# Mutating a nanobody against a bacterial glyoxalase family protein

Our target was a bacterial protein of the glyoxalase/bleomycin resistance/dioxygenase family.

Target sequence: MTTIEHVNMTVVDMDAALAFLAVAVPDFKIRQDAQSPKGYRWVHVGNEHCYFALQEPNPSSEPSIQPRSTYKSQGVNHIGLIIDDIDTIRERLLEKGYQPNGSMAHETHRKRMYFYDKAGFEWELVAYSSDKTEERYLYE

Starting nanobody, numbered sequentially rather than by an antibody scheme: QLQLVESGGGLVQAGGSMRLSCAASRNLNNYSVGWHRQAPGKQRELVAKIYKDSIYYADSVKGRFTISRDNTKNTVYLQMNSLKVEDTAVYYCAALEISTMELYWGQGTQVTVSS

Co-folded model of the target and the binder:
């Protein structure tokens, strides 16, 4: 069965991304944290099912002349992660000063919330209340 | 746990230099340490970061700012040269503990660059 195995992404602040993930998805662990011979740090962080291949900007790459505008420019707007205890995770994120984007969305078989990390990247966290396929993906 | 205290801010004329210090309550060997800044009405941005042999600078400060570490004093420095009015901000030290991914912040120090 096909799954998303990883996402490779450049982060402007590696430590902001890692700190957010430590709170939001505590089962993620750093698998590797290394320096590329090309002069940038990269980190693989995840669990036994998937991971993020995070990297700092490659100094040999030309900088973008156009800033990305989420929800307007082509590209990733946010990344969604399934978590179990969304109410507890929300409290922990708020305690550490993370800013939500909106309130908790309540749907029949799931709750969803959105948070910015300290570098401004938007993460979505989703908790399902059902293991049944016909309930988890019910579009009402 | 980890406490970070910034110092060295103040008023400086454009074209001048200033050095900020971030003193840590313990050894920083297992930490990634960065300087961030926040101007009034703007979002906080990463300016420079040091972790082991890896050093990062934002494009806006590259060539003007230098980050360095003195492990004997548990201190990270930001040397700021050729200062511009747009460098005016509160500067914050941040440290990520690598083993736990826990992020610690200092209280900030004001830098004001006058024309």

Every structure and every verdict on binding that follows was computed, and none was measured.

## 1. Tyr51 to Gln and Ser54 to Asp

We began in the nanobody's CDR2, with Tyr51 to Gln and Ser54 to Asp. The tyrosine had rested against the target's Arg41, and the serine had hydrogen-bonded to its Gln35. Predicted affinity fell relative to the starting design, our first parent. The mutant could not be placed reliably on the target, and neither mutation could be blamed alone.

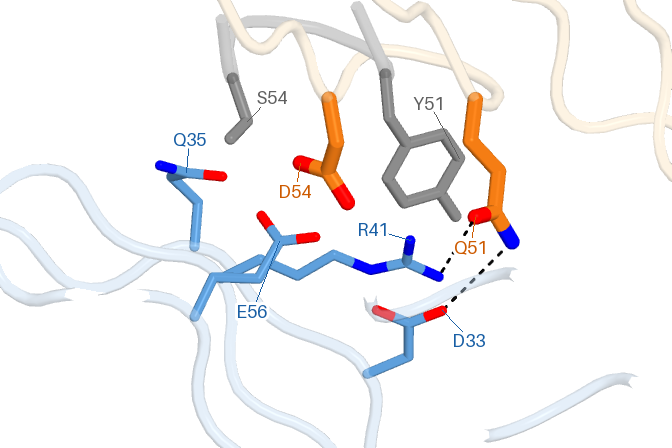
Tyr51 to Gln and Ser54 to Asp, with old side chains gray, new ones orange, and target Asp33, Gln35, Arg41 and Glu56 blue. The close-ups each come from a single predicted structure, whose polar contacts are dashed; a bond that most other predictions lack is treated as absent in the text.

## 2. Ser32 to Gly

Over in CDR1, Ser32 to Gly replaced a side chain that hydrogen-bonded to target Asp15 and Arg41. This mutant was predicted to bind more weakly, and its position was uncertain. Glycine has no hydroxyl, so losing those bonds was the likely cause.

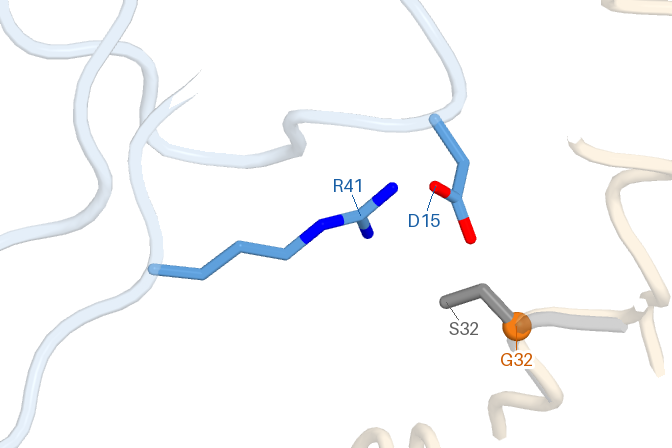
Ser32 to Gly, overlaid on the parent's pose beside target Asp15 and Arg41.

## 3. Ser32 to Gly and Glu102 to Tyr

Next, Ser32 to Gly was paired with Glu102 to Tyr in CDR3. The serine had bonded to target Asp15 and Arg41, while the glutamate formed a salt bridge with target Lys96. Predicted affinity was lower than the parent's, and no dependable complex emerged. Since the glycine had already hurt alone, the tyrosine's share remained unclear.

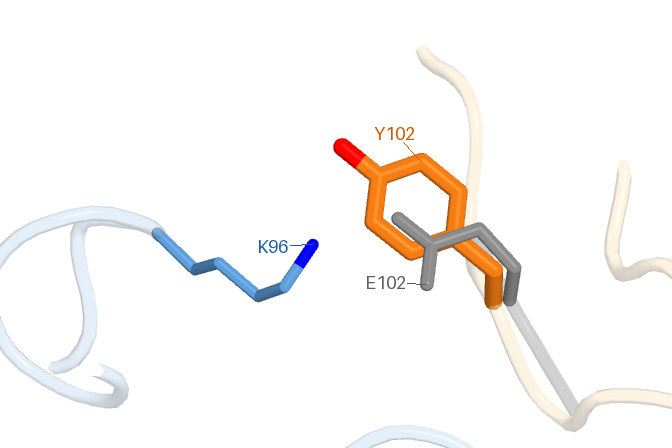
Glu102 to Tyr, overlaid on the parent's pose beside target Lys96.

## 4. Glu102 to Arg

What about Glu102 to Arg, reversing the charge opposite target Lys96? The mutant was predicted to bind worse, with no clear docking arrangement. Presumably an attraction had become a repulsion between two positive side chains.

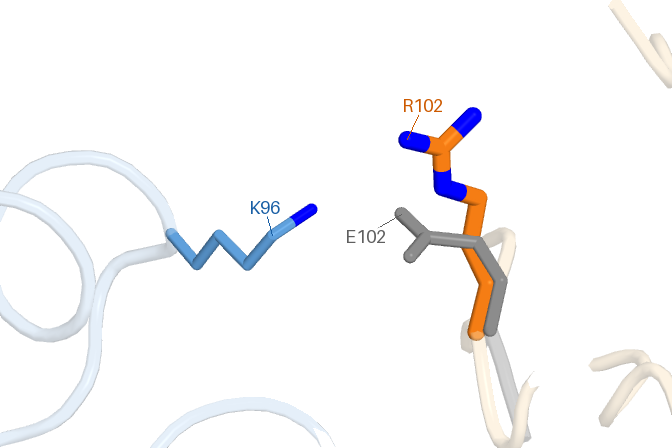
Glu102 to Arg, superimposed on the parent's pose near target Lys96.

## 5. Tyr56 to Leu and Leu96 to Phe

This mutant combined Tyr56 to Leu in CDR2 with Leu96 to Phe in CDR3. Tyr56 had touched target Pro57, and Leu96 had lain against the target's helical Asp15, Leu18 and Ala19. Predicted affinity rose, and both mutations went into a new parent.

Leu56 now met target Glu56, while Phe96 covered the same helical patch. Elsewhere, Ser32 lost its hydrogen bond to target Arg41, and the binder's Lys49 no longer sat near that like charge. Fuller packing or reduced repulsion may have helped, but we could not separate the two mutations.

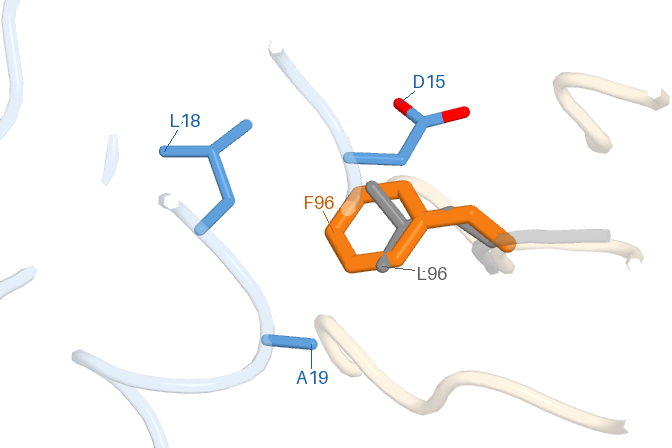
Leu96 to Phe, with target Asp15, Leu18 and Ala19.

## 6. Lys49 to Arg

Then came Lys49 to Arg in CDR2. In the parent, this lysine formed salt bridges with target Asp13 and Asp15 and leaned against the latter. The mutant was predicted to bind far more tightly, and it became the parent.

Arg49 bridged to target Glu56 instead, despite coming close to the target's positive Arg41. The charge was unchanged, so arginine's longer reach and broad guanidinium group probably allowed a more favorable pairing.

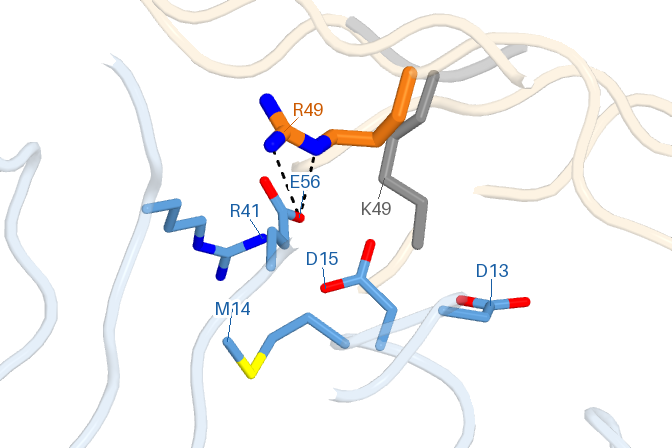
Lys49 to Arg, with target Asp13, Asp15, Arg41 and Glu56.

## 7. Ser32 to Trp

Ser32 to Trp put the largest side chain where serine had hydrogen-bonded to target Asp15. Predicted affinity fell steeply. There was no trustworthy pose to inspect, but the indole may have crowded a polar site while giving up the hydroxyl's bond.

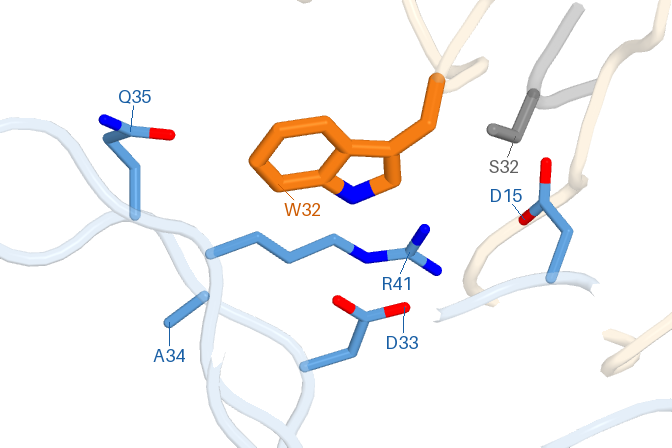
Ser32 to Trp, with target Asp15, Asp33, Gln35 and Arg41.

## 8. Phe96 to Ile and Ile98 to Leu

Back in CDR3, we had Phe96 to Ile and Ile98 to Leu. The ring had covered target Asp15, Leu18 and Ala19, whereas Ile98 only grazed target Ile30, Asp33 and Arg41. The pair was predicted to bind much worse.

Ile96 lost contact with target Leu18, which Leu98 merely brushed along with the three earlier neighbors. Isoleucine branches close to the backbone and perhaps fitted the helix poorly, although neither mutation was tested alone.

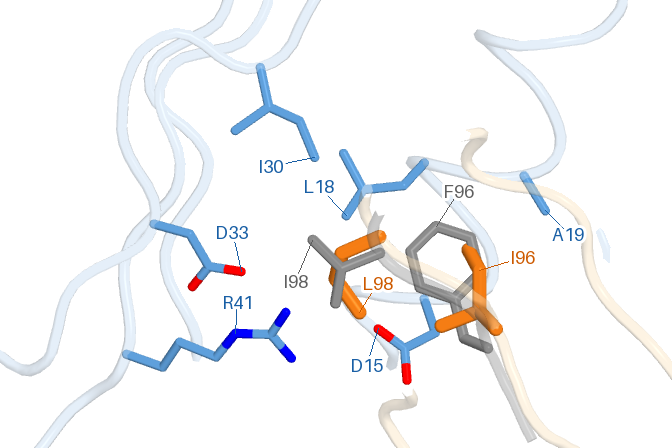
Phe96 to Ile and Ile98 to Leu, with target Asp15, Leu18, Ala19, Ile30, Asp33 and Arg41.

## 9. Ser54 to Tyr

With Ser54 to Tyr, an aromatic ring replaced the hydrogen-bond partner of target Gln35. Predicted affinity was essentially unchanged, so the parent stayed. Tyr54 lay against Gln35, and the binder's Tyr51 gained packing and a hydrogen bond with target Asp33. Those gains may simply have offset the lost bond.

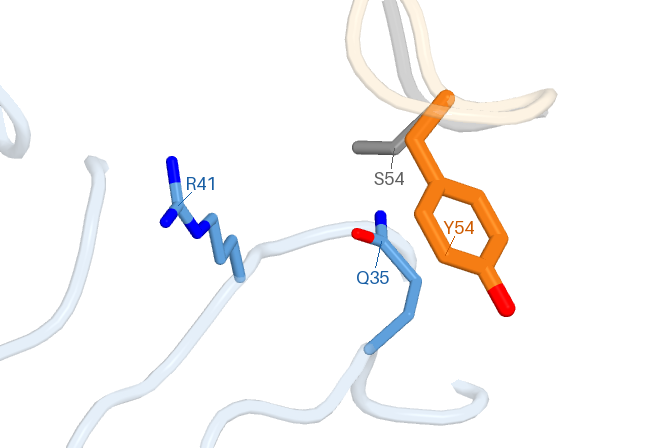
Ser54 to Tyr, with target Gln35 and Arg41.

## 10. Phe96 to Pro and Ile98 to Leu

Here Phe96 to Pro accompanied Ile98 to Leu. Recall that Phe96 sat on the target helix around Leu18, while Ile98 skimmed target Ile30, Asp33 and Arg41. Predicted affinity was far lower, and the binding geometry was unresolved. Proline could have distorted the backbone as well as shrinking the contact, though a contribution from Leu98 remained possible.

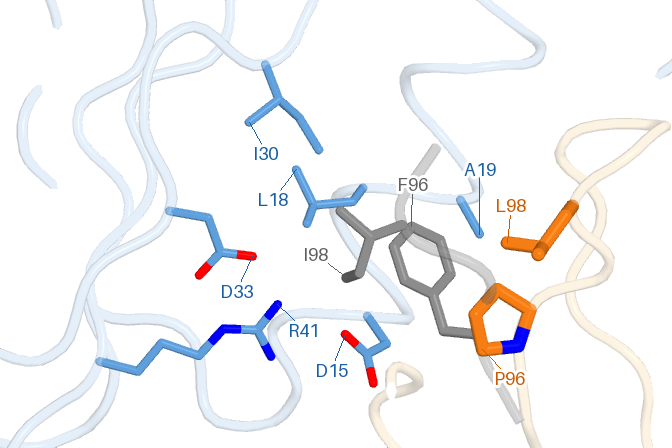
Phe96 to Pro and Ile98 to Leu, overlaid on the parent's pose near target Asp15, Leu18, Ala19, Ile30, Asp33 and Arg41.

## 11. Tyr51 to Phe and Phe96 to Leu

Tyr51 to Phe removed a hydroxyl from the ring beside target Arg41, and Phe96 to Leu restored the original residue facing target Asp15, Leu18 and Ala19. This mutant was predicted to bind about as well as the parent, which we kept.

Leu96 held all three contacts, and Phe51 shifted to target Asp33. Ser32 regained its bond to target Arg41, and the binder's Met101 reached target Val45. Apparently neither the hydroxyl at 51 nor the ring at 96 was essential.

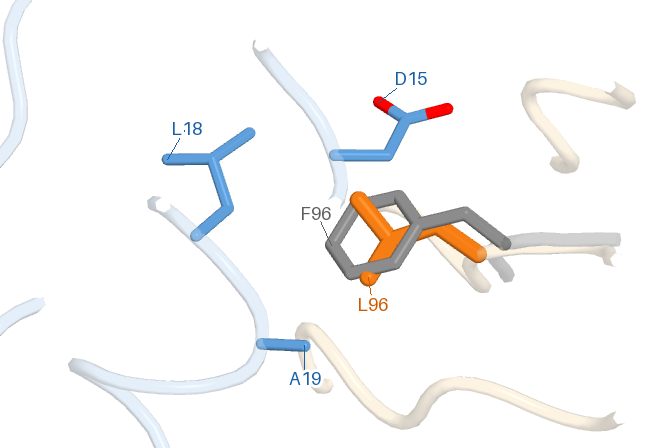
Phe96 to Leu, with target Asp15, Leu18 and Ala19.

## 12. Phe96 to Arg

Phe96 to Arg brought a positive charge to the position touching target Asp15, Leu18 and Ala19. Predicted affinity fell sharply, and no convincing complex formed. You might have expected a salt bridge to the aspartate, but the leucine and alanine probably needed a nonpolar partner.

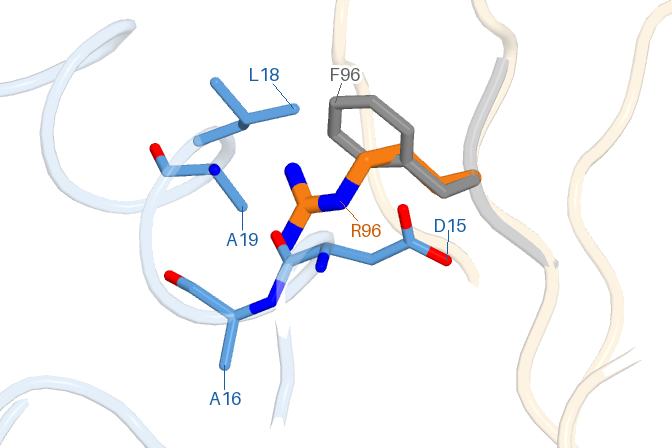
Phe96 to Arg, superimposed on the parent's pose near target Asp15, Ala16, Leu18 and Ala19.

## 13. Ser32 to Tyr and Glu102 to Trp

Two aromatics arrived together, Ser32 to Tyr and Glu102 to Trp, replacing the partners of target Asp15 and Lys96, respectively. The mutant was predicted to bind far more weakly and had no reliable placement. Trading a hydrogen bond and a salt bridge for bulk was a plausible cause, with each mutation's share unknown.

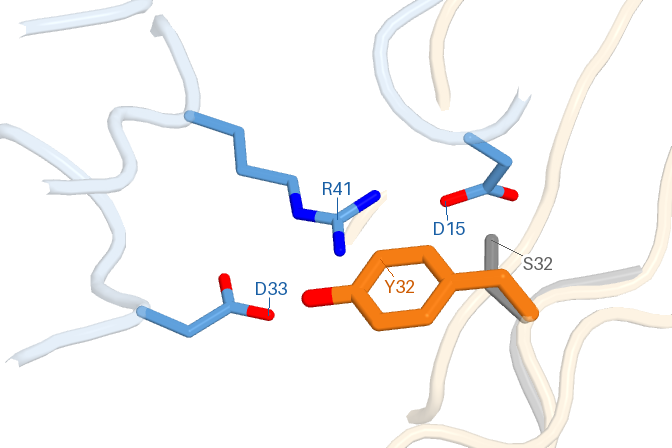
Ser32 to Tyr, overlaid on the parent's pose beside target Asp15, Asp33 and Arg41.

## 14. Leu56 to Tyr and Phe96 to Leu

Leu56 to Tyr and Phe96 to Leu undid the fifth mutant's changes while keeping Arg49. Leu56 had touched target Glu56, and Phe96 the helical patch. Predicted affinity held roughly steady, and the parent was retained.

Tyr56 contacted target Glu56 and Pro57, and Leu96 kept the patch covered. Tyr51 moved from target Arg41 to Asp33, Ser32 bonded to Arg41 again, and Met101 picked up target Val45. With Arg49 present, the earlier pair of mutations seemed to matter little.

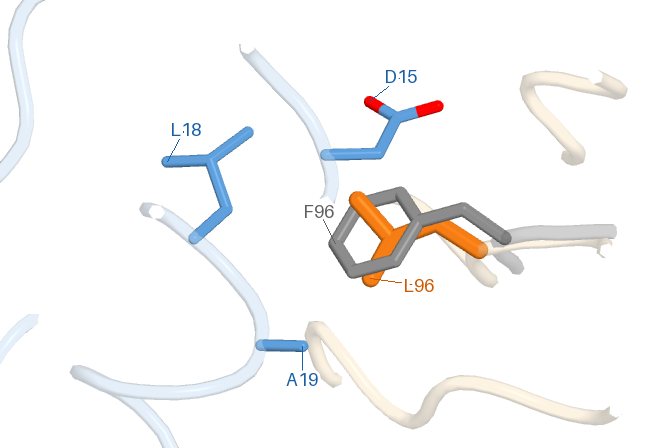
Phe96 to Leu, beside target Asp15, Leu18 and Ala19.

## 15. Arg49 to Trp and Tyr51 to Asp

Next were Arg49 to Trp and Tyr51 to Asp. The arginine had paired with target Glu56, and the tyrosine had leaned on target Arg41. Predicted affinity was much lower, with no credible pose. Losing the salt bridge was a reasonable suspect, although removing the tyrosine's ring could also have mattered.

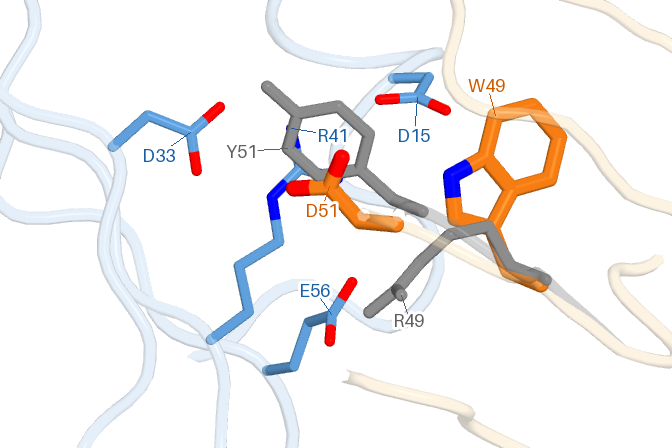
Arg49 to Trp and Tyr51 to Asp, overlaid on the parent's pose near target Asp15, Asp33, Arg41 and Glu56.

## 16. Ile98 to Lys

Ile98 to Lys placed a charge where the binder made only glancing contact with target Ile30, Asp33 and Arg41. Predicted affinity hardly moved, and the mutation was not carried forward. Yet Lys98 packed against Ile30 and Asp33 and formed a salt bridge with the latter. The contacts alone did not explain this; perhaps stripping water from the charges cancelled the gain.

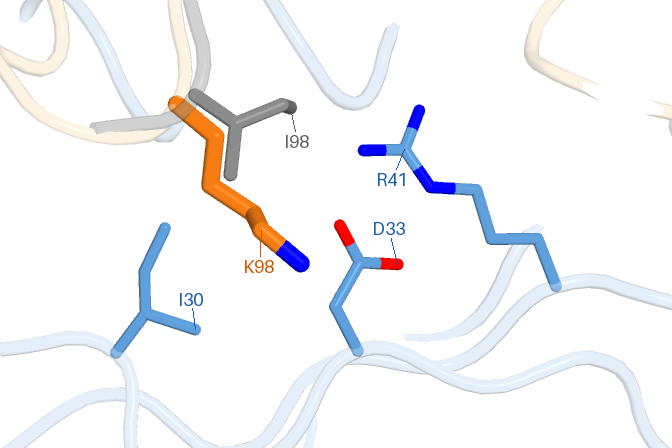
Ile98 to Lys, with target Ile30, Asp33 and Arg41.

## 17. Met101 to Val

Further along CDR3, Met101 to Val changed a residue nestled against target Leu18, Ala22 and Ile30. The result was a large fall in predicted affinity. Valine reached only Ala22, suggesting that methionine's length and flexibility were needed to span this hydrophobic surface.

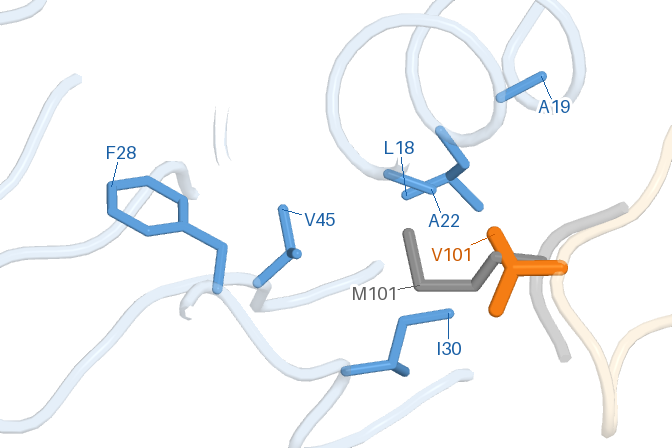
Met101 to Val, with target Leu18, Ala19, Ala22, Phe28, Ile30 and Val45.

## 18. Phe96 to Tyr

Phe96 to Tyr added one hydroxyl to the ring lying on target Asp15, Leu18 and Ala19. This mutant was predicted to bind far worse and could not be positioned with confidence. The hydroxyl may have lacked room, or been buried without a hydrogen-bond partner.

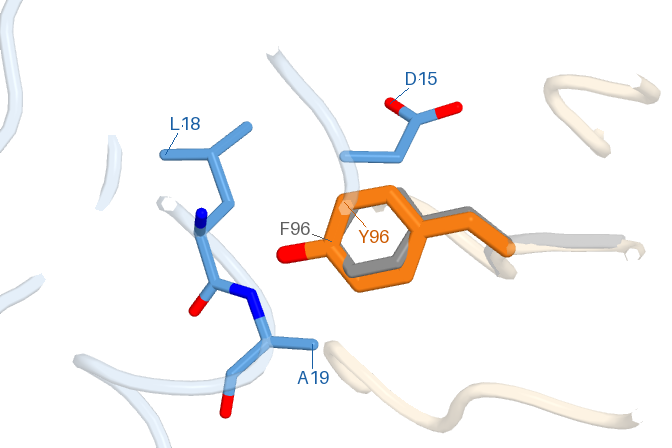
Phe96 to Tyr, superimposed on the parent's pose near target Asp15, Leu18 and Ala19.

## What the predictions favored

The best design was the sixth mutant, carrying Lys49 to Arg, Tyr56 to Leu and Leu96 to Phe. Its interface was modelled confidently, and its predicted affinity was far higher than the starting nanobody's.

Final sequence: QLQLVESGGGLVQAGGSMRLSCAASRNLNNYSVGWHRQAPGKQRELVARIYKDSILYADSVKGRFTISRDNTKNTVYLQMNSLKVEDTAVYYCAAFEISTMELYWGQGTQVTVSS

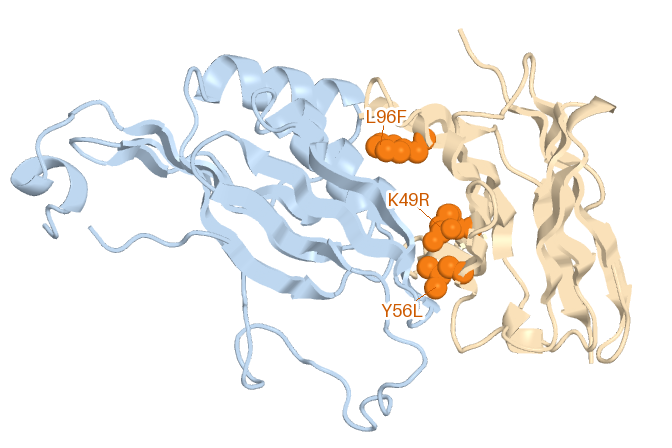
The whole final complex, with the target pale blue, the binder pale orange, and side chains that differ from the start as orange spheres.

So what did this target want? Above all, the predictions favored arginine at binder position 49, paired with target Glu56. They also favored nonpolar cover for the target helix around Leu18, from phenylalanine or leucine at 96 and a long methionine at 101. Around these, they preferred a small hydrogen-bonding serine at 32 facing target Asp15, and glutamate at 102 facing target Lys96. The binder's Leu46 and Leu103 touched target Asp13 and Ala19, respectively, but were never varied.

There was some freedom: tyrosine or phenylalanine at 51, serine or tyrosine at 54, leucine or tyrosine at 56, and isoleucine or lysine at 98. The predictions argued against glycine or tryptophan at 32, arginine or tyrosine at 96, a short valine at 101 and a reversed charge at 102. Isoleucine or proline at 96, and loss of the ring at 51, also looked worth avoiding, though we saw those only alongside other mutations.